Biochemist: What surface does this nanobody cover on its target, a virulence factor domain-containing protein from unclassified Gammaproteobacteria?

The target is MAKLKIVYWNDIPGQVVVRVGRRSTRIRLPARFMRAIERASYRLKKQGKDAFFDPWHDVDQPFDGDIREQAKVLVRTLEEHYSEEVLDKLIRASGKDETRSLDS

The starting nanobody is EVQLVESGGGLVQPGRSLTLSCAASGFTVSDYFMGWYRQAPGKQRELVALIKGSITEYADSVKGRFTISRDNAKNSIYLQMNSLRPEDTALYYCARGLEPRPLSFEVWGQGTQVTVSS

Modelled complex:
């Protein structure tokens, strides 16, 4: 069974995971993503809330065809969507994307 | 080749201190989550401390007594262990991961033994 996942800290992605059977490959995103997570987590800690280590979770991604090629496409899509400006907005919201929380 | 080499373990009396070192090669420690884990006889391996950037986290059982640190110039992490207790006796491992959940830790050292006994 093959699975494609994004690993998030709150609403900020940190890596892409390709799982085939029991084997997993983890692909790091550019350093600005981890820096954003660190900055957003620091804002939460100053507010007396959950620390950097708790909000990590996976989100399954649909894919068609070659999972390794689809993972590369996904990485590029994340890099393009999460500009410095988008990440700055997320940092100011302590890692929460207000538009995504509408469905919860 | 990616490697982690722990050192600094030994036999010490309760209440004493030790410093563990972990030298990394084949990668830059500041790019990753780095951690100290320990495993006592008959127990599961457990997290002791984590570091990423300037952010640290500790197991409740060691807070206030242990300090994790990183020296980027030496590409190493350290664990300062103060006020050691017999229950700190364990094989201590250095580990590298891409996020703090345990399954992301895929590179491990061989471990260094710490024994706290009268």
């Amino acid at each position: 069974m093959a699975k494609l996942k994004i690993v998030y800290w709150n609403d900020i992605p940190g890596q892409v995971v390709v799982r085939v059977g029991r084997r997993s490959t983890r692909i790091r995103l550019p350093a600005r993503f981890m820096r954003a997570i660190e900055r957003a987590s620091y804002r939460l800690k100053k507010q007396g809330k959950d620390a950097f280590f708790d909000p990590w979770h996976d989100v399954d991604q649909p894919f068609d065809g070659d999972i390794r090629e689809q993972a590369k496409v996904l990485v590029r899509t994340l890099e393009e969507h999460y500009s410095e400006e988008v990440l700055d907005k997320l940092i100011r919201a302590s890692g929460k994307d207000e538009t995504r929380s509408l469905d919860s | 080749e990616v490697q982690l080499v722990e050192s600094g373990g030994g036999l010490v009396q309760p209440g004493r201190s030790l410093t563990l070192s972990c030298a990394a090669s084949g990668f830059t420690v500041s790019d990753y989550f780095m951690g100290w884990y320990r495993q006592a006889p008959g127990k599961q391996r457990e997290l002791v401390a984590l570091i990423k950037g300037s952010i640290t986290e500790y197991a409740d059982s060691v807070k206030g007594r242990f300090t994790i640190s990183r020296d980027n110039a030496k590409n190493s992490i350290y664990l300062q262990m103060n006020s050691l207790r017999p229950e700190d006796t364990a094989l201590y491992y250095c580990a590298r991961g891409l996020e703090p959940r345990p399954l992301s830790f895929e590179v491990w050292g061989q471990g260094t033994q710490v024994t706290v006994s009268s």

Structural biologist: It covers several strands, a neighbouring helix and a loop bearing two phenylalanines. All structures and binding outcomes here are computed by a model, not measured. Numbering runs sequentially along each chain, without an antibody scheme. Each trial is compared with the template, the best design so far.

Biochemist: What does the replacement E99F do in the binder's CDR3?

Structural biologist: Computed binding goes down sharply. The glutamate touches target V7 and W56 and forms a salt bridge with R26. Phenylalanine offers no polar group, which may be why the variant cannot be placed reliably.

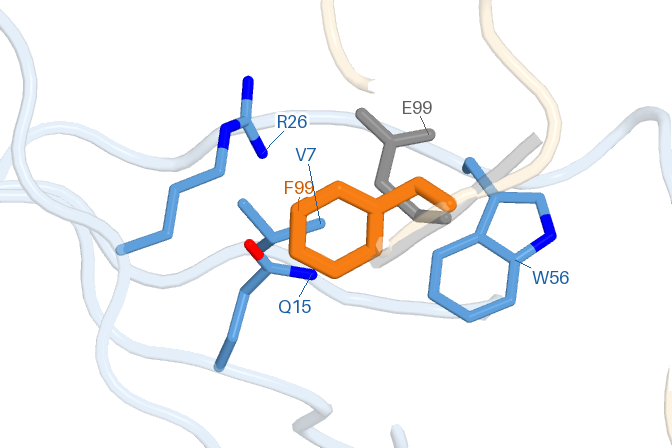
E99F on the template's pose, with the old side chain gray, the new one orange, and target V7, Q15, R26 and W56 blue. Only one of the repeated predictions is pictured each time, with dashes for its possible hydrogen bonds; a bond that most other predictions lack is treated as absent in the text.

Biochemist: And K52N, in CDR2?

Structural biologist: It comes out behind in the prediction. Lysine lies against target M34 and F52 and pairs with E38. Asparagine is probably too short to reach them, though its position is uncertain.

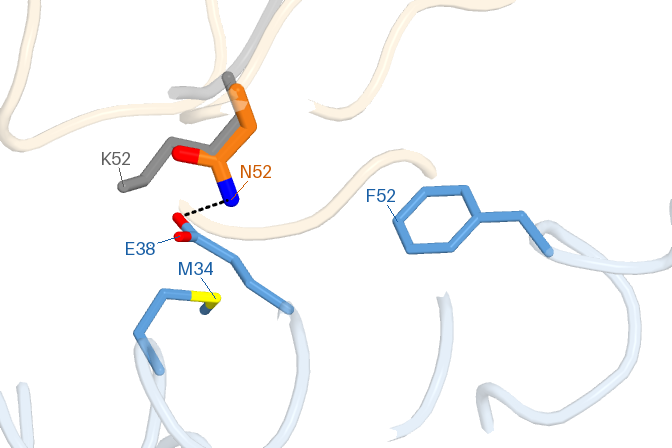
K52N beside target M34, E38 and F52.

Biochemist: How does L50Y fare in the same loop?

Structural biologist: Far behind in the prediction. Leucine rests against target F53, whereas tyrosine yields no trustworthy complex. The larger ring may crowd that spot.

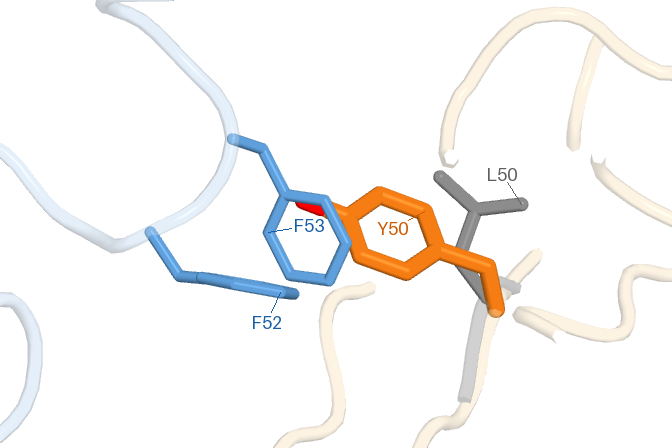
L50Y on the template's pose, with target F52 and F53.

Biochemist: What about D31E in CDR1 with S104Q in CDR3?

Structural biologist: Computed binding drops steeply. The backbone of binder D31 hydrogen-bonds to target R28, and binder S104 touches target R26. Both side chains lengthen, but the new arrangement is unresolved and neither can be singled out.

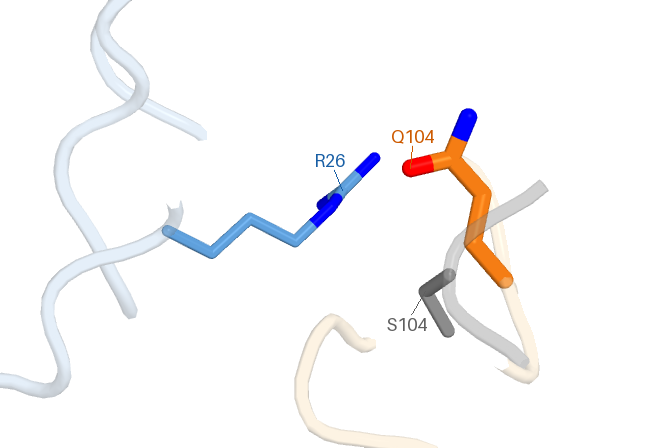
S104Q on the template's pose, near target R26.

Biochemist: What happens with K52Y?

Structural biologist: It comes out ahead in the prediction and becomes the template. Tyrosine gives up the salt bridge and the contact with target F52, and lies against M34 and E38 on the helix. Taken with K52N, this suggests that reach and packing matter more here than charge.

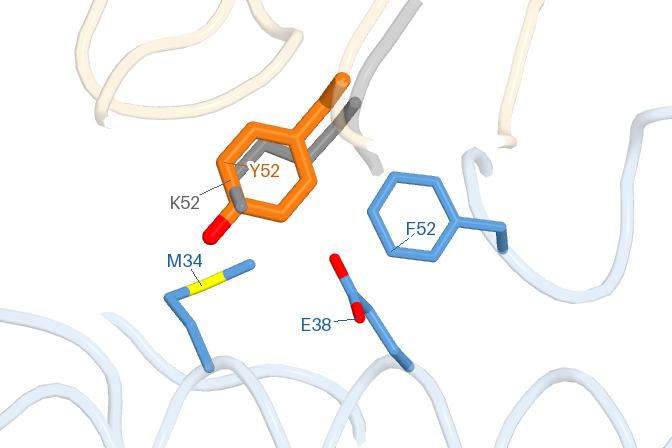
K52Y beside target M34, E38 and F52.

Biochemist: And F33E in CDR1, together with S104A?

Structural biologist: The pair falls far behind in the prediction. Binder F33 meets target M34 and F52, and binder S104 meets target R26. The variant has no dependable placement. A charge in that hydrophobic patch is plausibly costly, but alanine may contribute too.

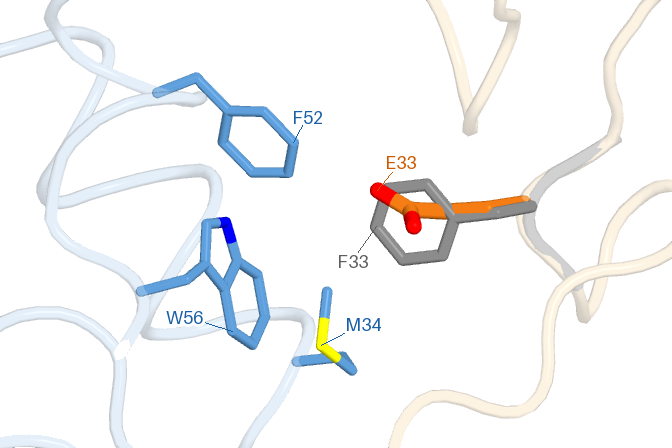
F33E on the template's pose, with target M34, F52 and W56.

Biochemist: What does E57Q do in CDR2?

Structural biologist: Computed binding holds about level, so the template stays. Both side chains touch target F53, suggesting that the negative charge is dispensable.

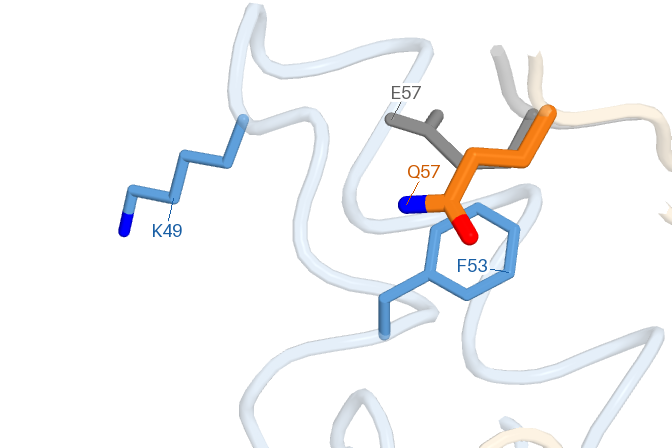
E57Q with target K49 and F53.

Biochemist: How about L98N, in CDR3?

Structural biologist: Computed binding goes down a long way. Leucine lies against target Q15 and R26, with a backbone hydrogen bond to Q15. The model cannot settle the asparagine variant, perhaps because nonpolar packing holds that backbone in place.

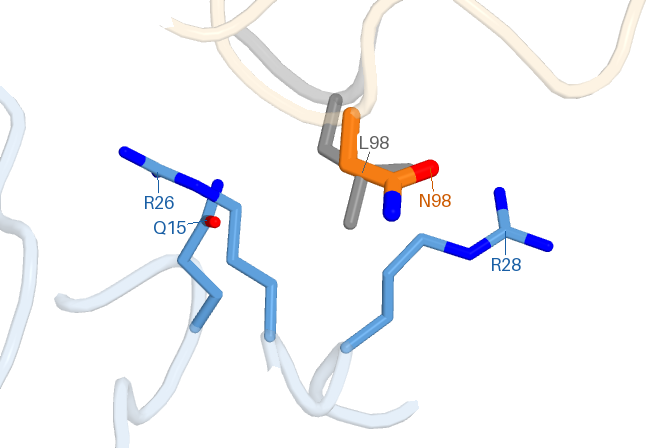
L98N on the template's pose, with target Q15, R26 and R28.

Biochemist: And Y32H, in CDR1?

Structural biologist: That trial lands far behind in the prediction. Tyrosine leans on target R28, while histidine only grazes R26. The binder shifts, gaining some contacts and losing others, and its E99 approaches the like-charged target D58. The larger ring may help set the orientation.

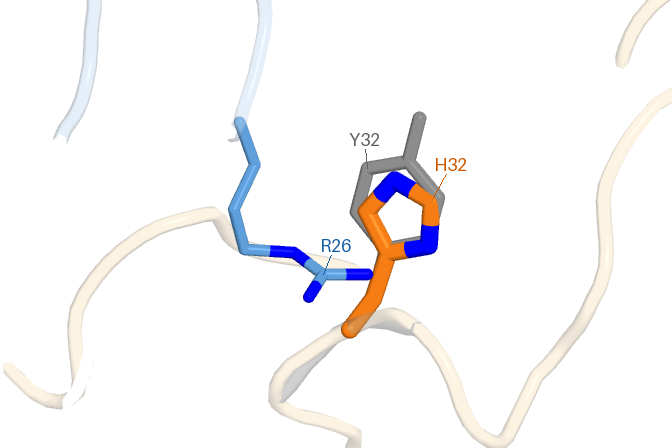
Y32H near target R26, with the old binder laid onto the new pose.

Biochemist: What of Y32S with G97R in CDR3?

Structural biologist: Computed binding goes down heavily. Serine removes the ring that meets target R28, and arginine adds bulk where glycine has no lasting target contact. Either could explain why no convincing complex emerges.

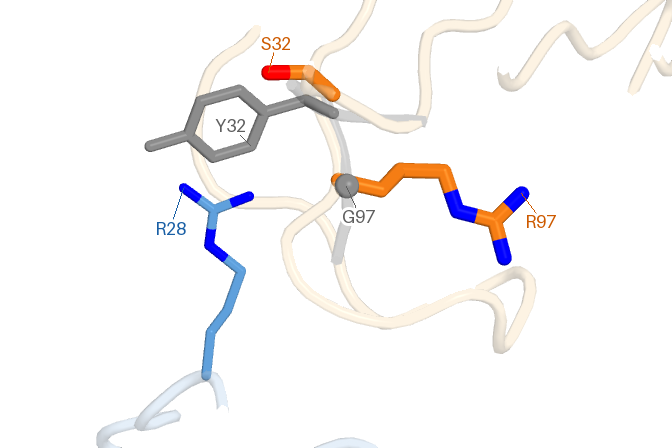
Y32S and G97R on the template's pose, near target R28.

Biochemist: How does I55F fare in CDR2?

Structural biologist: Computed binding goes up, and the replacement joins the template. Isoleucine touches target F52 and F53; phenylalanine keeps both and reaches E38 and S41, apparently filling the space between loop and helix. Binder F33 also gains target F53 and W56, and binder Y52 gains target F52.

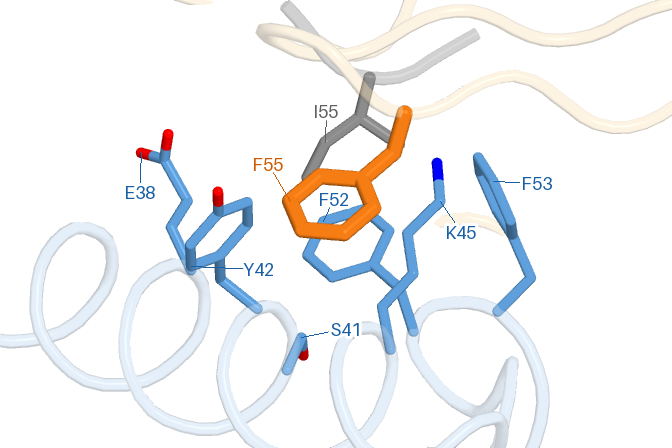
I55F among target E38, S41, Y42, K45, F52 and F53.

Biochemist: And E57D?

Structural biologist: The prediction is essentially a tie, leaving the template unchanged. Aspartate still touches target F53. Glutamate's close approach to the negative target D54 disappears, without evident benefit.

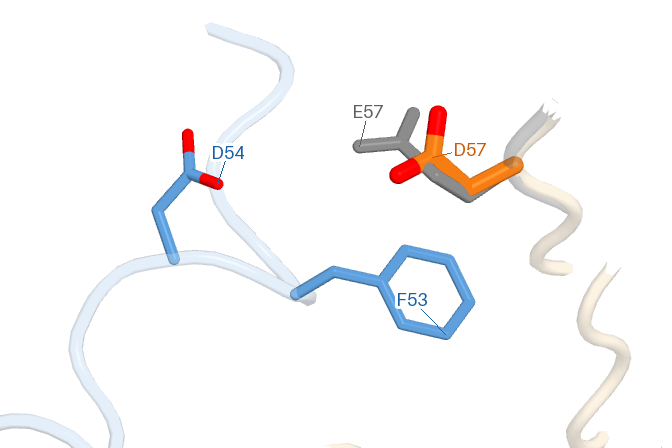
E57D beside target F53 and D54.

Biochemist: What about E57K with E99Y?

Structural biologist: Together they come out ahead in the prediction, and both carry forward. Lysine keeps target F53 and turns the like-charge encounter with D54 into a salt bridge. Tyrosine keeps target V7, loses W56 and the R26 salt bridge, and touches and hydrogen-bonds to D58. Nearby, binder D31 moves its backbone bond from target R28 to R26, and binder Y32 leaves target R28. This trial alone cannot divide the credit.

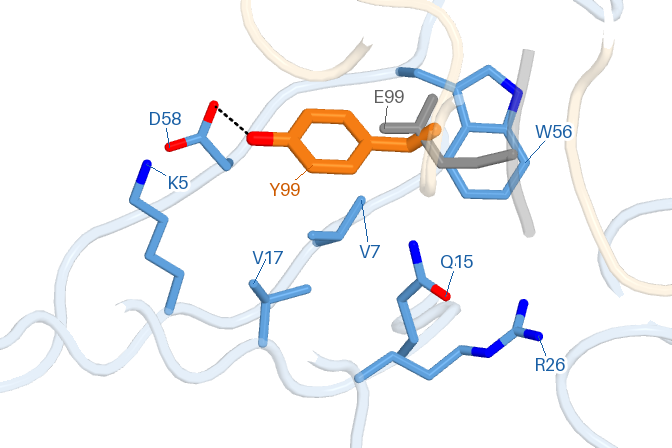
E99Y among target K5, V7, Q15, V17, R26, W56 and D58.

Biochemist: What does K57G do?

Structural biologist: Computed binding hardly moves, and the template keeps lysine. Glycine loses the salt bridge to target D54 and only brushes F53. That points to Y99 as the likelier source of the preceding gain.

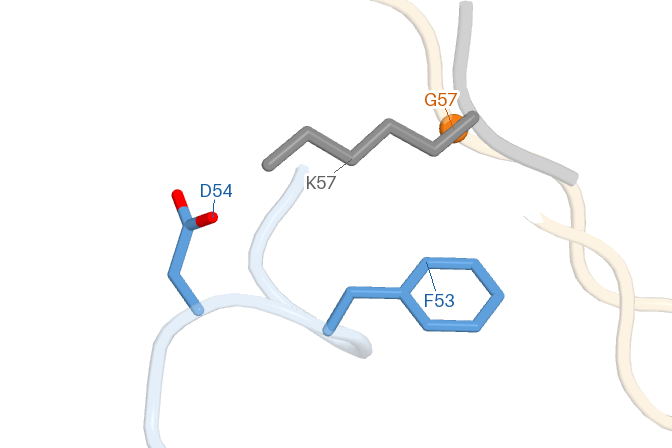
K57G beside target F53 and D54.

Biochemist: And F55M with Y99F?

Structural biologist: They come out behind in the prediction. Methionine retains target F52 and F53 but loses E38. Phenylalanine keeps target V7 and D58 and adds W56 and H57, but lacks the hydroxyl that bonds to D58. A useful polar tip would fit E99F too, although either replacement could be responsible.

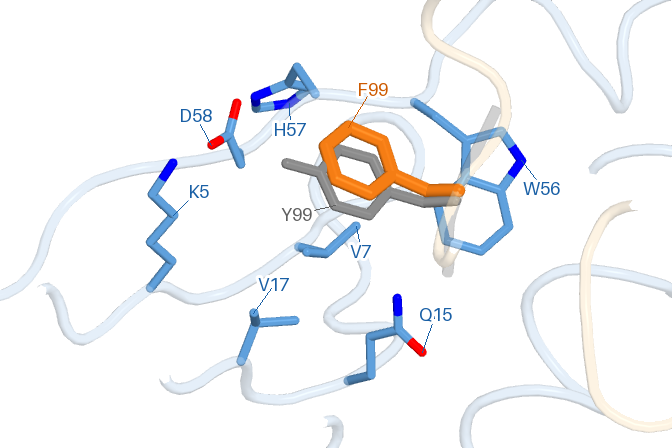
Y99F among target K5, V7, Q15, V17, W56, H57 and D58.

Biochemist: How about L98K and E106D, both in CDR3?

Structural biologist: Computed binding falls sharply. Binder L98 now lies against target V17, S24 and R26, its backbone bonded to Q15. Binder E106 pairs with target R19 and hydrogen-bonds to S24. Neither new residue holds a steady contact, and the binder shifts. Lysine near target arginines and a shortened acid are both plausible causes.

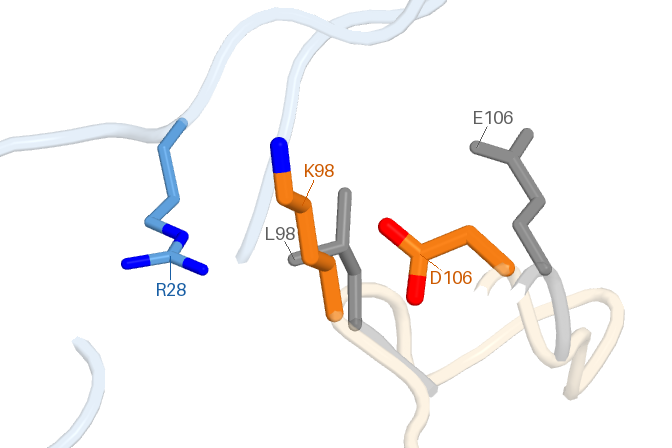
L98K and E106D with target R28, the old binder laid onto the new pose.

Biochemist: What happens with F33Y?

Structural biologist: Computed binding goes down. Phenylalanine touches target F52, F53 and W56; tyrosine loses W56, and binder L98 loses target V17. The hydroxyl may fit poorly in this aromatic cluster.

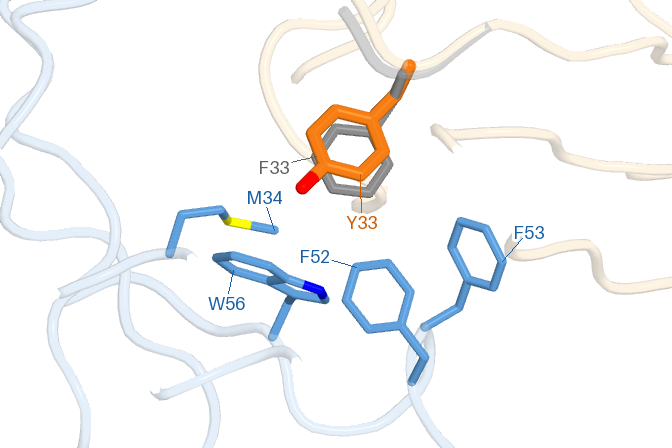
F33Y among target M34, F52, F53 and W56.

Biochemist: Which design ranks highest overall?

Structural biologist: The one carrying K52Y, I55F, E57K and E99Y. It comes out far ahead of the start in the prediction, with a confidently modelled interface.

Its sequence is EVQLVESGGGLVQPGRSLTLSCAASGFTVSDYFMGWYRQAPGKQRELVALIYGSFTKYADSVKGRFTISRDNAKNSIYLQMNSLRPEDTALYYCARGLYPRPLSFEVWGQGTQVTVSS

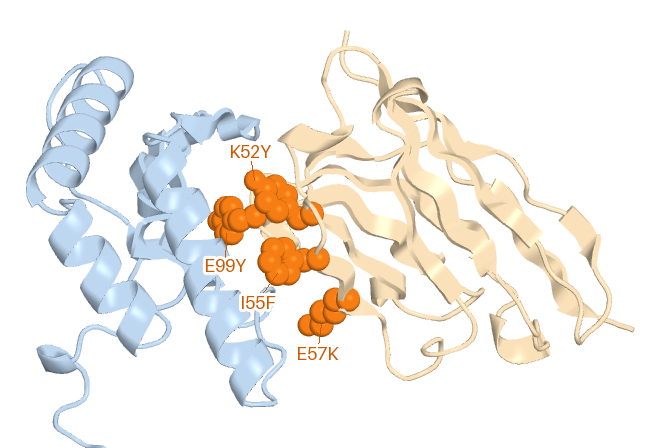
The final complex, with the target pale blue, the binder pale orange and side chains that differ from the start as orange spheres.

Biochemist: So what does this target want from a binder?

Structural biologist: The predictions favor hydrophobic and aromatic cover over target F52, F53, W56 and the adjoining helix, supplied by binder F33, L50, Y52, F55 and P100. Along the strands they favor binder Y32 beside the target's arginines, a nonpolar L98, and Y99 with its hydroxyl reaching target D58. Binder E106 pairs with target R19, though no trial isolates its value. Binder position 57 is tolerant, even of losing a salt bridge.

They argue against added polarity at binder positions 33 and 98, a bulky ring at 50, smaller side chains at 32 and 52, and a ring without a polar tip at 99.